The site on this bacterial RidA family protein asks an antibody to handle charged and nonpolar chemistry side by side. Its helices set glutamates and a lysine among alanine, valine and tyrosine, while the adjoining loops mix exposed backbone with small polar and aliphatic side chains. A binder has to cover the nonpolar surface without leaving polar groups buried and unpaired.

Target sequence: MEFINDKNAPAPLGHYTDAIRSGNTLYLSGQGPFGKSGELVGTNIAEQTEQAMQNLESLLDSAGLSIKNVVKASVYLANWDDFAGYNEVYKKYMGDHKPARATVEVSHIAMGALIEMVFTAEFS

Starting antibody Fv: VH: EVQLVQSGAEVKKPGASVKVSCKASGYTLTKYMMHWVRQAPGQGLEWIGGINPKIGYTIYRRKFQGRVTMTADTSTSTVYMELSSLRSEDTAVYYCARLTFIQLAYWGQGTLVTVSS VL: DVQVTQSPSSLSASVGDRVTITCRSSQSLTNKGGIQFLSWYLHKPGKAPQLLIYEGSKRGSGVPDRFSGSGSGTDFTLTISSLQPEDFATYYCMQTRKDPYTFGQGTKVEIK

Modelled complex:
Amino acid sequence: MEFINDKNAPAPLGHYTDAIRSGNTLYLSGQGPFGKSGELVGTNIAEQTEQAMQNLESLLDSAGLSIKNVVKASVYLANWDDFAGYNEVYKKYMGDHKPARATVEVSHIAMGALIEMVFTAEFS
Amino acid sequence: EVQLVQSGAEVKKPGASVKVSCKASGYTLTKYMMHWVRQAPGQGLEWIGGINPKIGYTIYRRKFQGRVTMTADTSTSTVYMELSSLRSEDTAVYYCARLTFIQLAYWGQGTLVTVSS
Amino acid sequence: DVQVTQSPSSLSASVGDRVTITCRSSQSLTNKGGIQFLSWYLHKPGKAPQLLIYEGSKRGSGVPDRFSGSGSGTDFTLTISSLQPEDFATYYCMQTRKDPYTFGQGTKVEIK
Repeated sequence: MEFINDKNAPAPLGHYTDAIRSGNTLYLSGQGPFGKSGELVGTNIAEQTEQAMQNLESLLDSAGLSIKNVVKASVYLANWDDFAGYNEVYKKYMGDHKPARATVEVSHIAMGALIEMVFTAEFS
Repeated sequence: EVQLVQSGAEVKKPGASVKVSCKASGYTLTKYMMHWVRQAPGQGLEWIGGINPKIGYTIYRRKFQGRVTMTADTSTSTVYMELSSLRSEDTAVYYCARLTFIQLAYWGQGTLVTVSS
Repeated sequence: DVQVTQSPSSLSASVGDRVTITCRSSQSLTNKGGIQFLSWYLHKPGKAPQLLIYEGSKRGSGVPDRFSGSGSGTDFTLTISSLQPEDFATYYCMQTRKDPYTFGQGTKVEIK
């Protein structure tokens, strides 16, 4: 088991690691719209999804992976009306790559964020 | 250091179009939204809209939809705002401003657009 | 649309005075996480607006300590503790909680 932290992400403020490799699978902590110092980035769903996807790419890069290695996405929205806006940004990042995905509405996300996403990736 | 440098003043006739440029330096253009704000003579500040330069996503204030187009050229680190069907009330100083987190932290120097017959 | 209204519209003051400007929003600018989507700007003729306060109370980079922000929800205040010659300007609050983003009408601070 290998613990991986992204030097471009904020130091963990809670009891978690940025990512854990177990065998051929990488398990990533939730990705939200947070900057390096932990501040909320973006005023709407499109901007917040953009930041969360940038954070995903940065963490994947720290493990030597890219978006194409993602096999599963669990997406949490603060407001279901934001589905279309989040999905537009998500699709542009994923391109032709289609991970297994579930999207649900939740009552609260840290810092009042509109979105948080949990990804699983596989090494080649 | 972050700098936003805009194109020079423009004089236009009613019905024409104007395209204002905003060249960014000191950061990667695609990491931040770029917004546009204007101030007509004797008036306050008015938000026009914004663009995500990475994916081309735009958001426009309703009163400008159909007349405003924002674009980005990442190879020149430049964002553009084009306003068409100009009227005399579009006379204003136009600013680009970078959205940093949830506020407009960095501003261009402004571009005066004058619309007169 | 979320309306933000500043008070007063203008004021006259002397160097060294304490100045207070209020901004009232038609809707709460605080999200569930306690983040305030309200910022304050200084604007002088012929110059770009300058960020003073973000998230209701945080000073922008390079902004002097005499500028402070307070408030939450719908009511926000900008305070200049001791007015300096360079502080004579128009001040704007701006909300970024909801599209369209809106500015207050401005508060002009003039020399008495």

Residues are numbered sequentially along each chain, not by an antibody convention. All structures and outcomes are model predictions, so experiments might show different effects on binding.

## Step 1: heavy-chain I55E

The heavy-chain replacement I55E ranks lower than the starting design. In CDR-H2, the isoleucine rests against target V89 and K92, and its backbone forms a hydrogen bond with K92. The glutamate variant has no reliable modelled pose, so its contacts are unknown. A carboxylate probably suits the valine and the hydrocarbon stem of the lysine poorly, despite the positive charge nearby. The starting design remains the current lead.

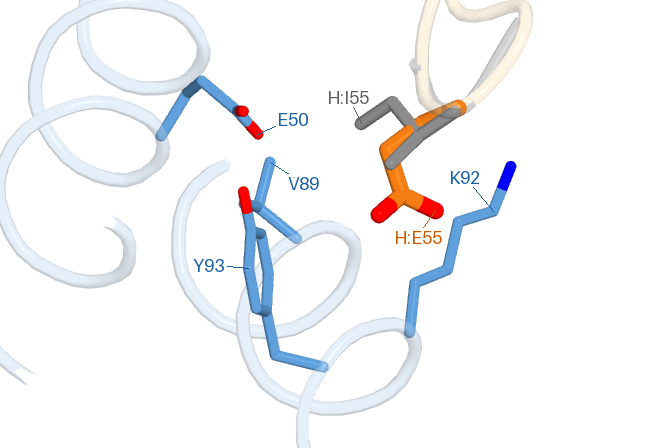
Heavy-chain I55E is overlaid on the earlier pose, with the old side chain in gray, the new one in orange, and target E50, V89, K92 and Y93 in blue. Each close-up shows one of several predicted models, with close polar atoms joined by dashes; only those that persist from model to model count as bonds in the text.

## Step 2: light-chain T96H

Light-chain T96H is predicted to destabilize the complex and is dropped. This CDR-L3 threonine touches target T43, a loop residue also contacted by light-chain F37 and Y101 and heavy-chain I102. The variant cannot be placed with confidence, but an imidazole ring may be too large for such a crowded spot.

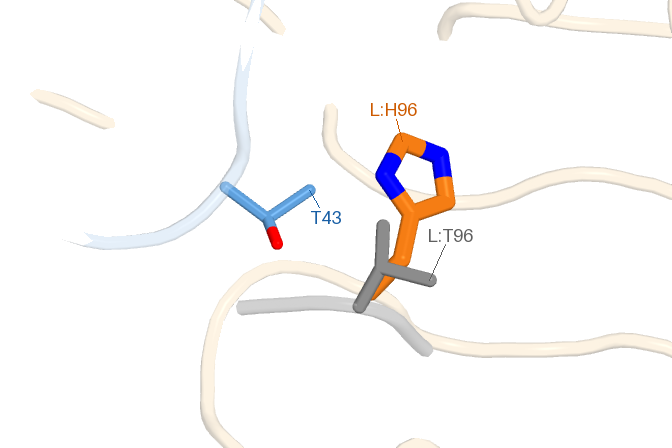
Light-chain T96H is laid onto the earlier pose beside target T43.

## Step 3: light-chain N31T

With light-chain N31T, the design ranks lower than the current lead. The CDR-L1 asparagine hydrogen-bonds to the backbone of target M111 and G112 and lies against G112. No dependable pose emerges for threonine, which is shorter and branched and may not reach those backbone groups. Asparagine stays.

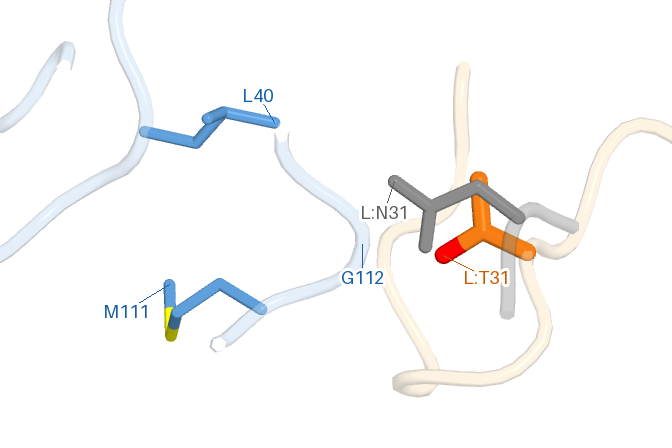
Light-chain N31T is superimposed on the earlier pose with target L40, M111 and G112.

## Step 4: light-chain F37Y

The light-chain replacement F37Y is predicted to destabilize the complex, so the current lead is unchanged. The phenylalanine, in CDR-L1, presses against target T43. Tyrosine adds only a hydroxyl, which could crowd the interface or lose its water without gaining a partner. The variant's pose is too uncertain to distinguish these possibilities.

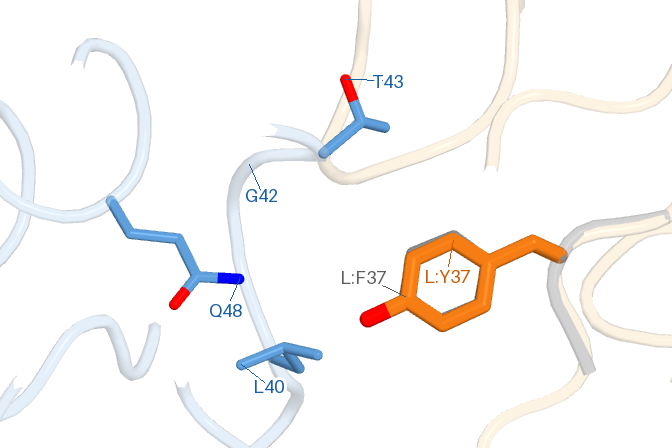
Light-chain F37Y appears on the earlier pose with target L40, G42, T43 and Q48.

## Step 5: heavy-chain I102Q

Heavy-chain I102Q ranks lower and is not kept. The isoleucine extends from CDR-H3 to meet target T43. Although the new contacts cannot be assigned, a flexible, polar glutamine is plausibly a poor substitute for a compact hydrocarbon surface there.

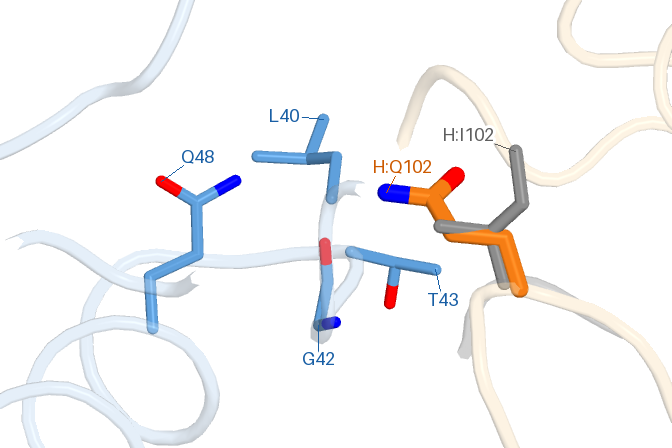
Heavy-chain I102Q is mapped onto the earlier pose near target L40, G42, T43 and Q48.

## Step 6: heavy-chain M33W

The heavy-chain replacement M33W is predicted to stabilize the complex. Methionine at this CDR-H1 position contacts target E47, whereas tryptophan covers A46 as well. The broad, rigid indole probably fits better over the alanine methyl and the aliphatic part of the glutamate. Elsewhere, heavy-chain K54 loses its hydrogen bond to target Y93, but the net effect is favorable and the variant becomes the current lead.

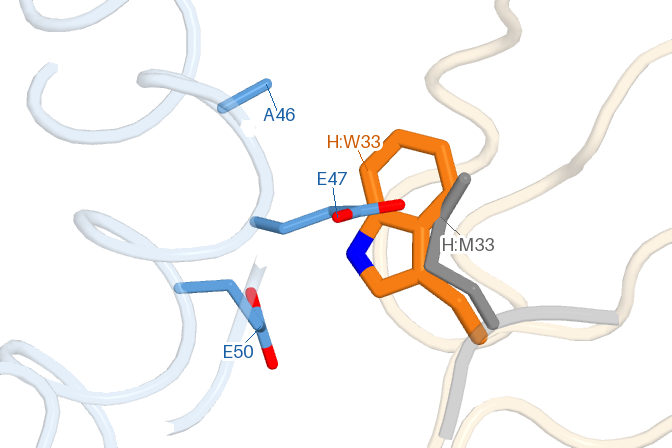
Heavy-chain M33W is shown with target A46, E47 and E50.

## Step 7: heavy-chain K54Y

Heavy-chain K54Y ranks far lower than the current lead, which now carries M33W. The CDR-H2 lysine forms a salt bridge with target E57 and lies along Y93. The variant yields no trustworthy pose, but a neutral tyrosine cannot preserve the charge pair, which is a likely source of the penalty. Lysine is retained.

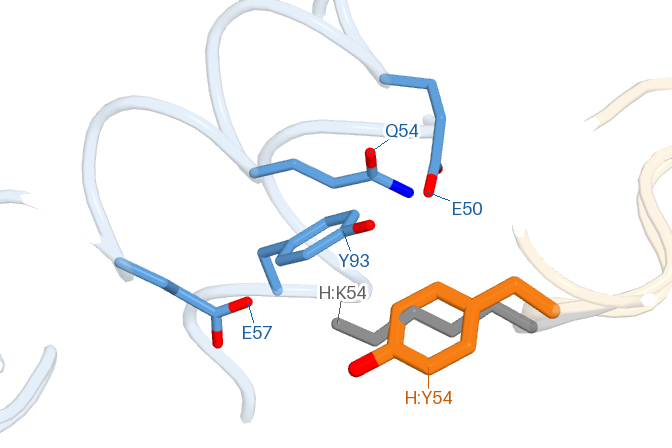
Heavy-chain K54Y is drawn alongside target E50, Q54, E57 and Y93.

## Step 8: light-chain I35L

Light-chain I35L is predicted to destabilize the complex strongly and is set aside. The CDR-L1 isoleucine makes a hydrophobic contact with target L40. Leucine has the same size but branches farther from the backbone, so shape may matter here. With the variant's placement uncertain, the contacts do not explain why the effect is so large.

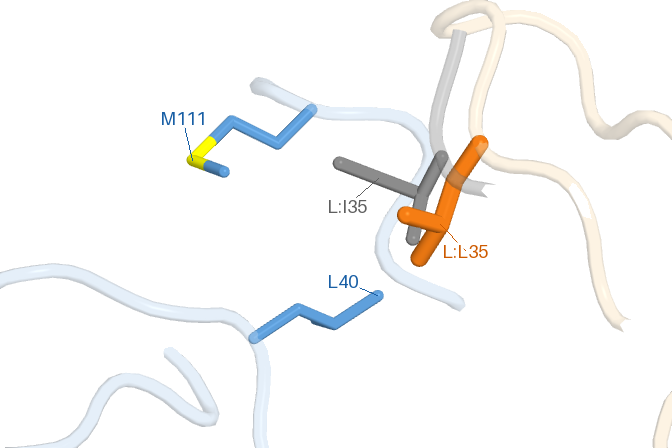
Light-chain I35L is shown with target L40 and M111.

## Step 9: heavy-chain I102Q

Made this time in the presence of heavy-chain M33W, heavy-chain I102Q ranks far lower than the current lead. The isoleucine still sits against target T43, and the glutamine variant again lacks a credible pose. A loss in both backgrounds supports a preference for a nonpolar side chain, and isoleucine stays.

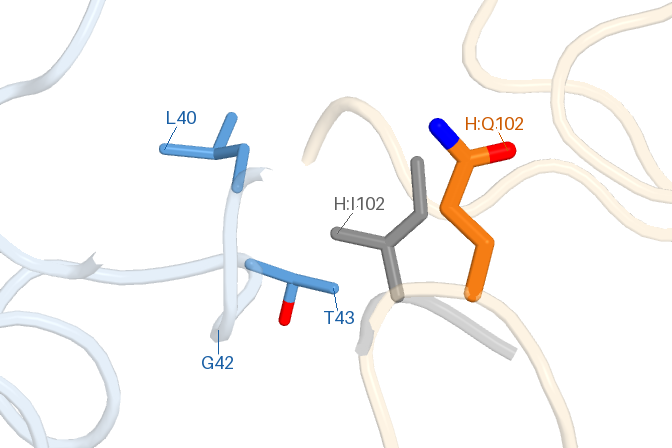
Heavy-chain I102Q is overlaid on the earlier pose with target L40, G42 and T43.

## Step 10: light-chain F37V

The light-chain replacement F37V is predicted to destabilize the complex markedly. In the current lead, the phenyl ring touches target L40 as well as T43. The variant's contacts are unresolved, but valine is probably too short to span those residues. Together with the tyrosine result, this suggests a space suited to an unsubstituted aromatic ring, and phenylalanine is kept.

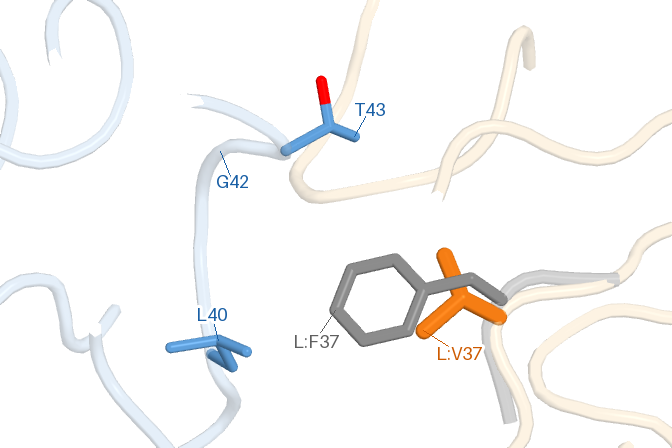
Light-chain F37V is placed on the earlier pose beside target L40, G42 and T43.

## Step 11: heavy-chain F101G

With heavy-chain F101G, the design ranks far higher. The CDR-H3 phenylalanine leans on target E39 and V41, while its backbone hydrogen-bonds to the backbone of G42. Glycine gives up the side-chain packing and keeps the hydrogen bond, so the contacts alone do not account for the gain. Removing the bulk, or allowing more backbone freedom, may let CDR-H3 settle against the target loop with less strain. F101G joins M33W in the current lead.

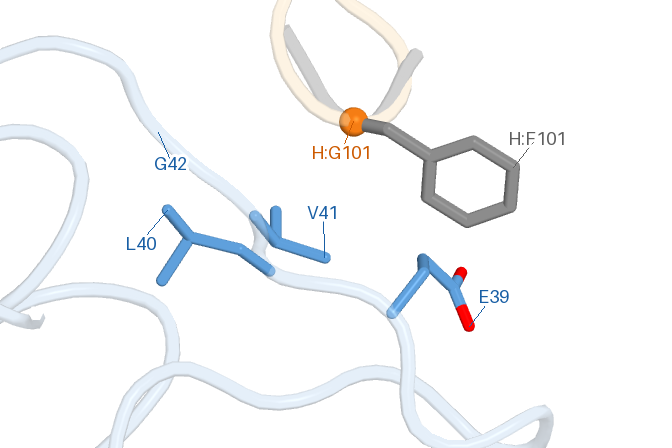
Heavy-chain F101G is drawn with target E39, L40, V41 and G42.

## Step 12: heavy-chain K54W

Heavy-chain K54W is predicted to destabilize the complex severely and is not carried forward. In the current lead, the lysine still pairs with target E57 and contacts Y93, whereas the tryptophan variant cannot be positioned reliably. As with tyrosine, an aromatic surface apparently cannot make up for a flexible, positively charged side chain next to this glutamate.

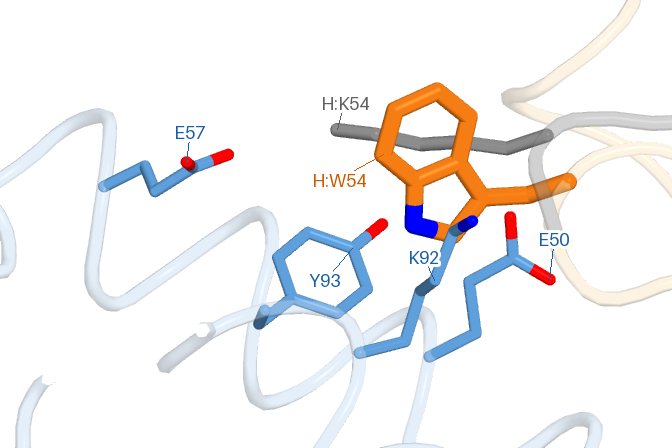
Heavy-chain K54W appears with target E50, E57, K92 and Y93.

## Step 13: heavy-chain G101I

The heavy-chain replacement G101I ranks lower than the current lead. Isoleucine preserves the main-chain hydrogen bond to target G42 and adds contact with E39, but light-chain F37 no longer touches target L40. Since glycine outranks both phenylalanine and isoleucine, bulk here seems to cost more in overall fit than it returns in local packing. Glycine remains.

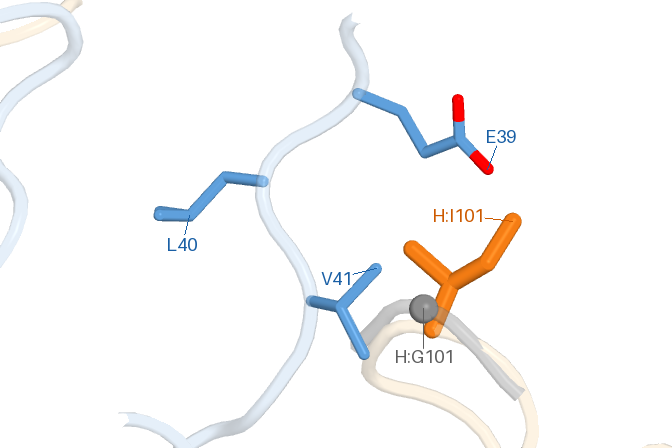
Heavy-chain G101I is shown beside target E39, L40 and V41.

## Step 14: heavy-chain N52A

Heavy-chain N52A is predicted to stabilize the complex substantially. The CDR-H2 asparagine hydrogen-bonds to target E50, which alanine only grazes. E50 instead gains a hydrogen bond from heavy-chain W33, and heavy-chain I55 comes into contact with target Y93. A backbone hydrogen bond to target Q54 also shifts from heavy-chain K31 to T30. The smaller residue may allow its neighbors to seat better on the helices while the indole takes over as the glutamate's partner. This variant becomes the current lead.

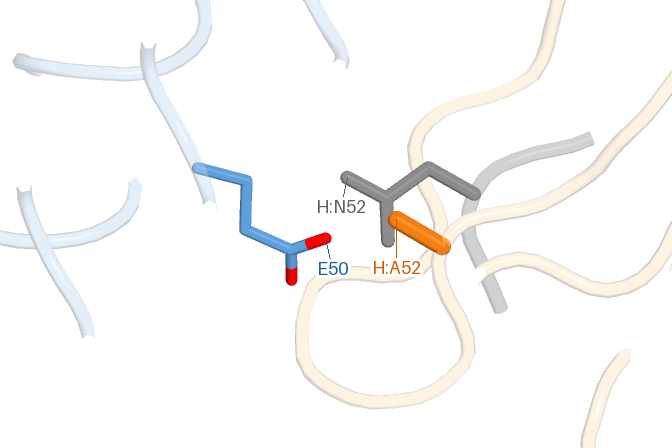
Heavy-chain N52A is drawn with target E50.

## The resulting design

The best design of the series carries heavy-chain M33W+N52A+F101G with an unchanged light chain. It ranks far higher than the starting design, and its interface is predicted with confidence.

Final Fv sequence: VH: EVQLVQSGAEVKKPGASVKVSCKASGYTLTKYWMHWVRQAPGQGLEWIGGIAPKIGYTIYRRKFQGRVTMTADTSTSTVYMELSSLRSEDTAVYYCARLTGIQLAYWGQGTLVTVSS VL: DVQVTQSPSSLSASVGDRVTITCRSSQSLTNKGGIQFLSWYLHKPGKAPQLLIYEGSKRGSGVPDRFSGSGSGTDFTLTISSLQPEDFATYYCMQTRKDPYTFGQGTKVEIK

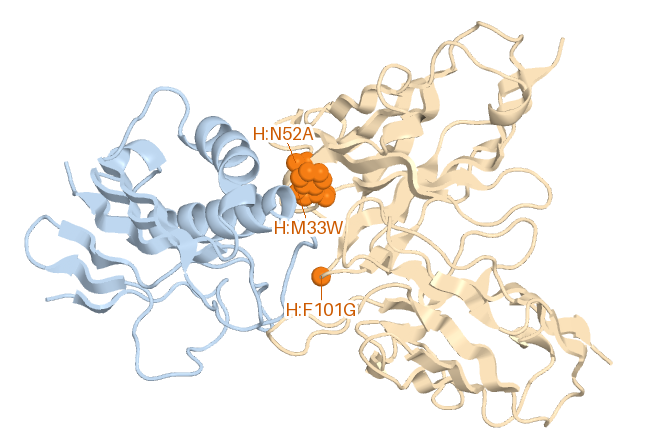
The whole final complex is shown with the target in pale blue, the binder in pale orange, and the side chains that differ from the start as orange spheres.

On the target's helices, the predictions favor broad packing combined with polar partners for the glutamates. Heavy-chain W33 covers target A46 and E47 and hydrogen-bonds to E50, heavy-chain K54 supplies a positive charge for target E57, and heavy-chain I55 presents hydrocarbon to target V89, K92 and Y93. Heavy-chain H35, Y57 and L99 also contact this face, although no step tests them.

On the loops, the predictions favor closely fitted side chains. Heavy-chain I102 and light-chain I35 and F37 provide nonpolar surface around target L40 and T43, with the compact light-chain T96 alongside. The amide of light-chain N31 meets the backbone of target M111 and G112, and the untested light-chain Y101 hydrogen-bonds to target T43, N44 and E47.

The changes to avoid are a negative charge at heavy-chain 55, an aromatic at heavy-chain 54, a polar amide at heavy-chain 102, and even modest reshaping at light-chain 31, 35 and 37. Bulk is disfavored at light-chain 96 and at heavy-chain 52 and 101. At those two heavy-chain positions, the predictions favor alanine and glycine respectively, even though the larger residues tried make more direct contact with the target.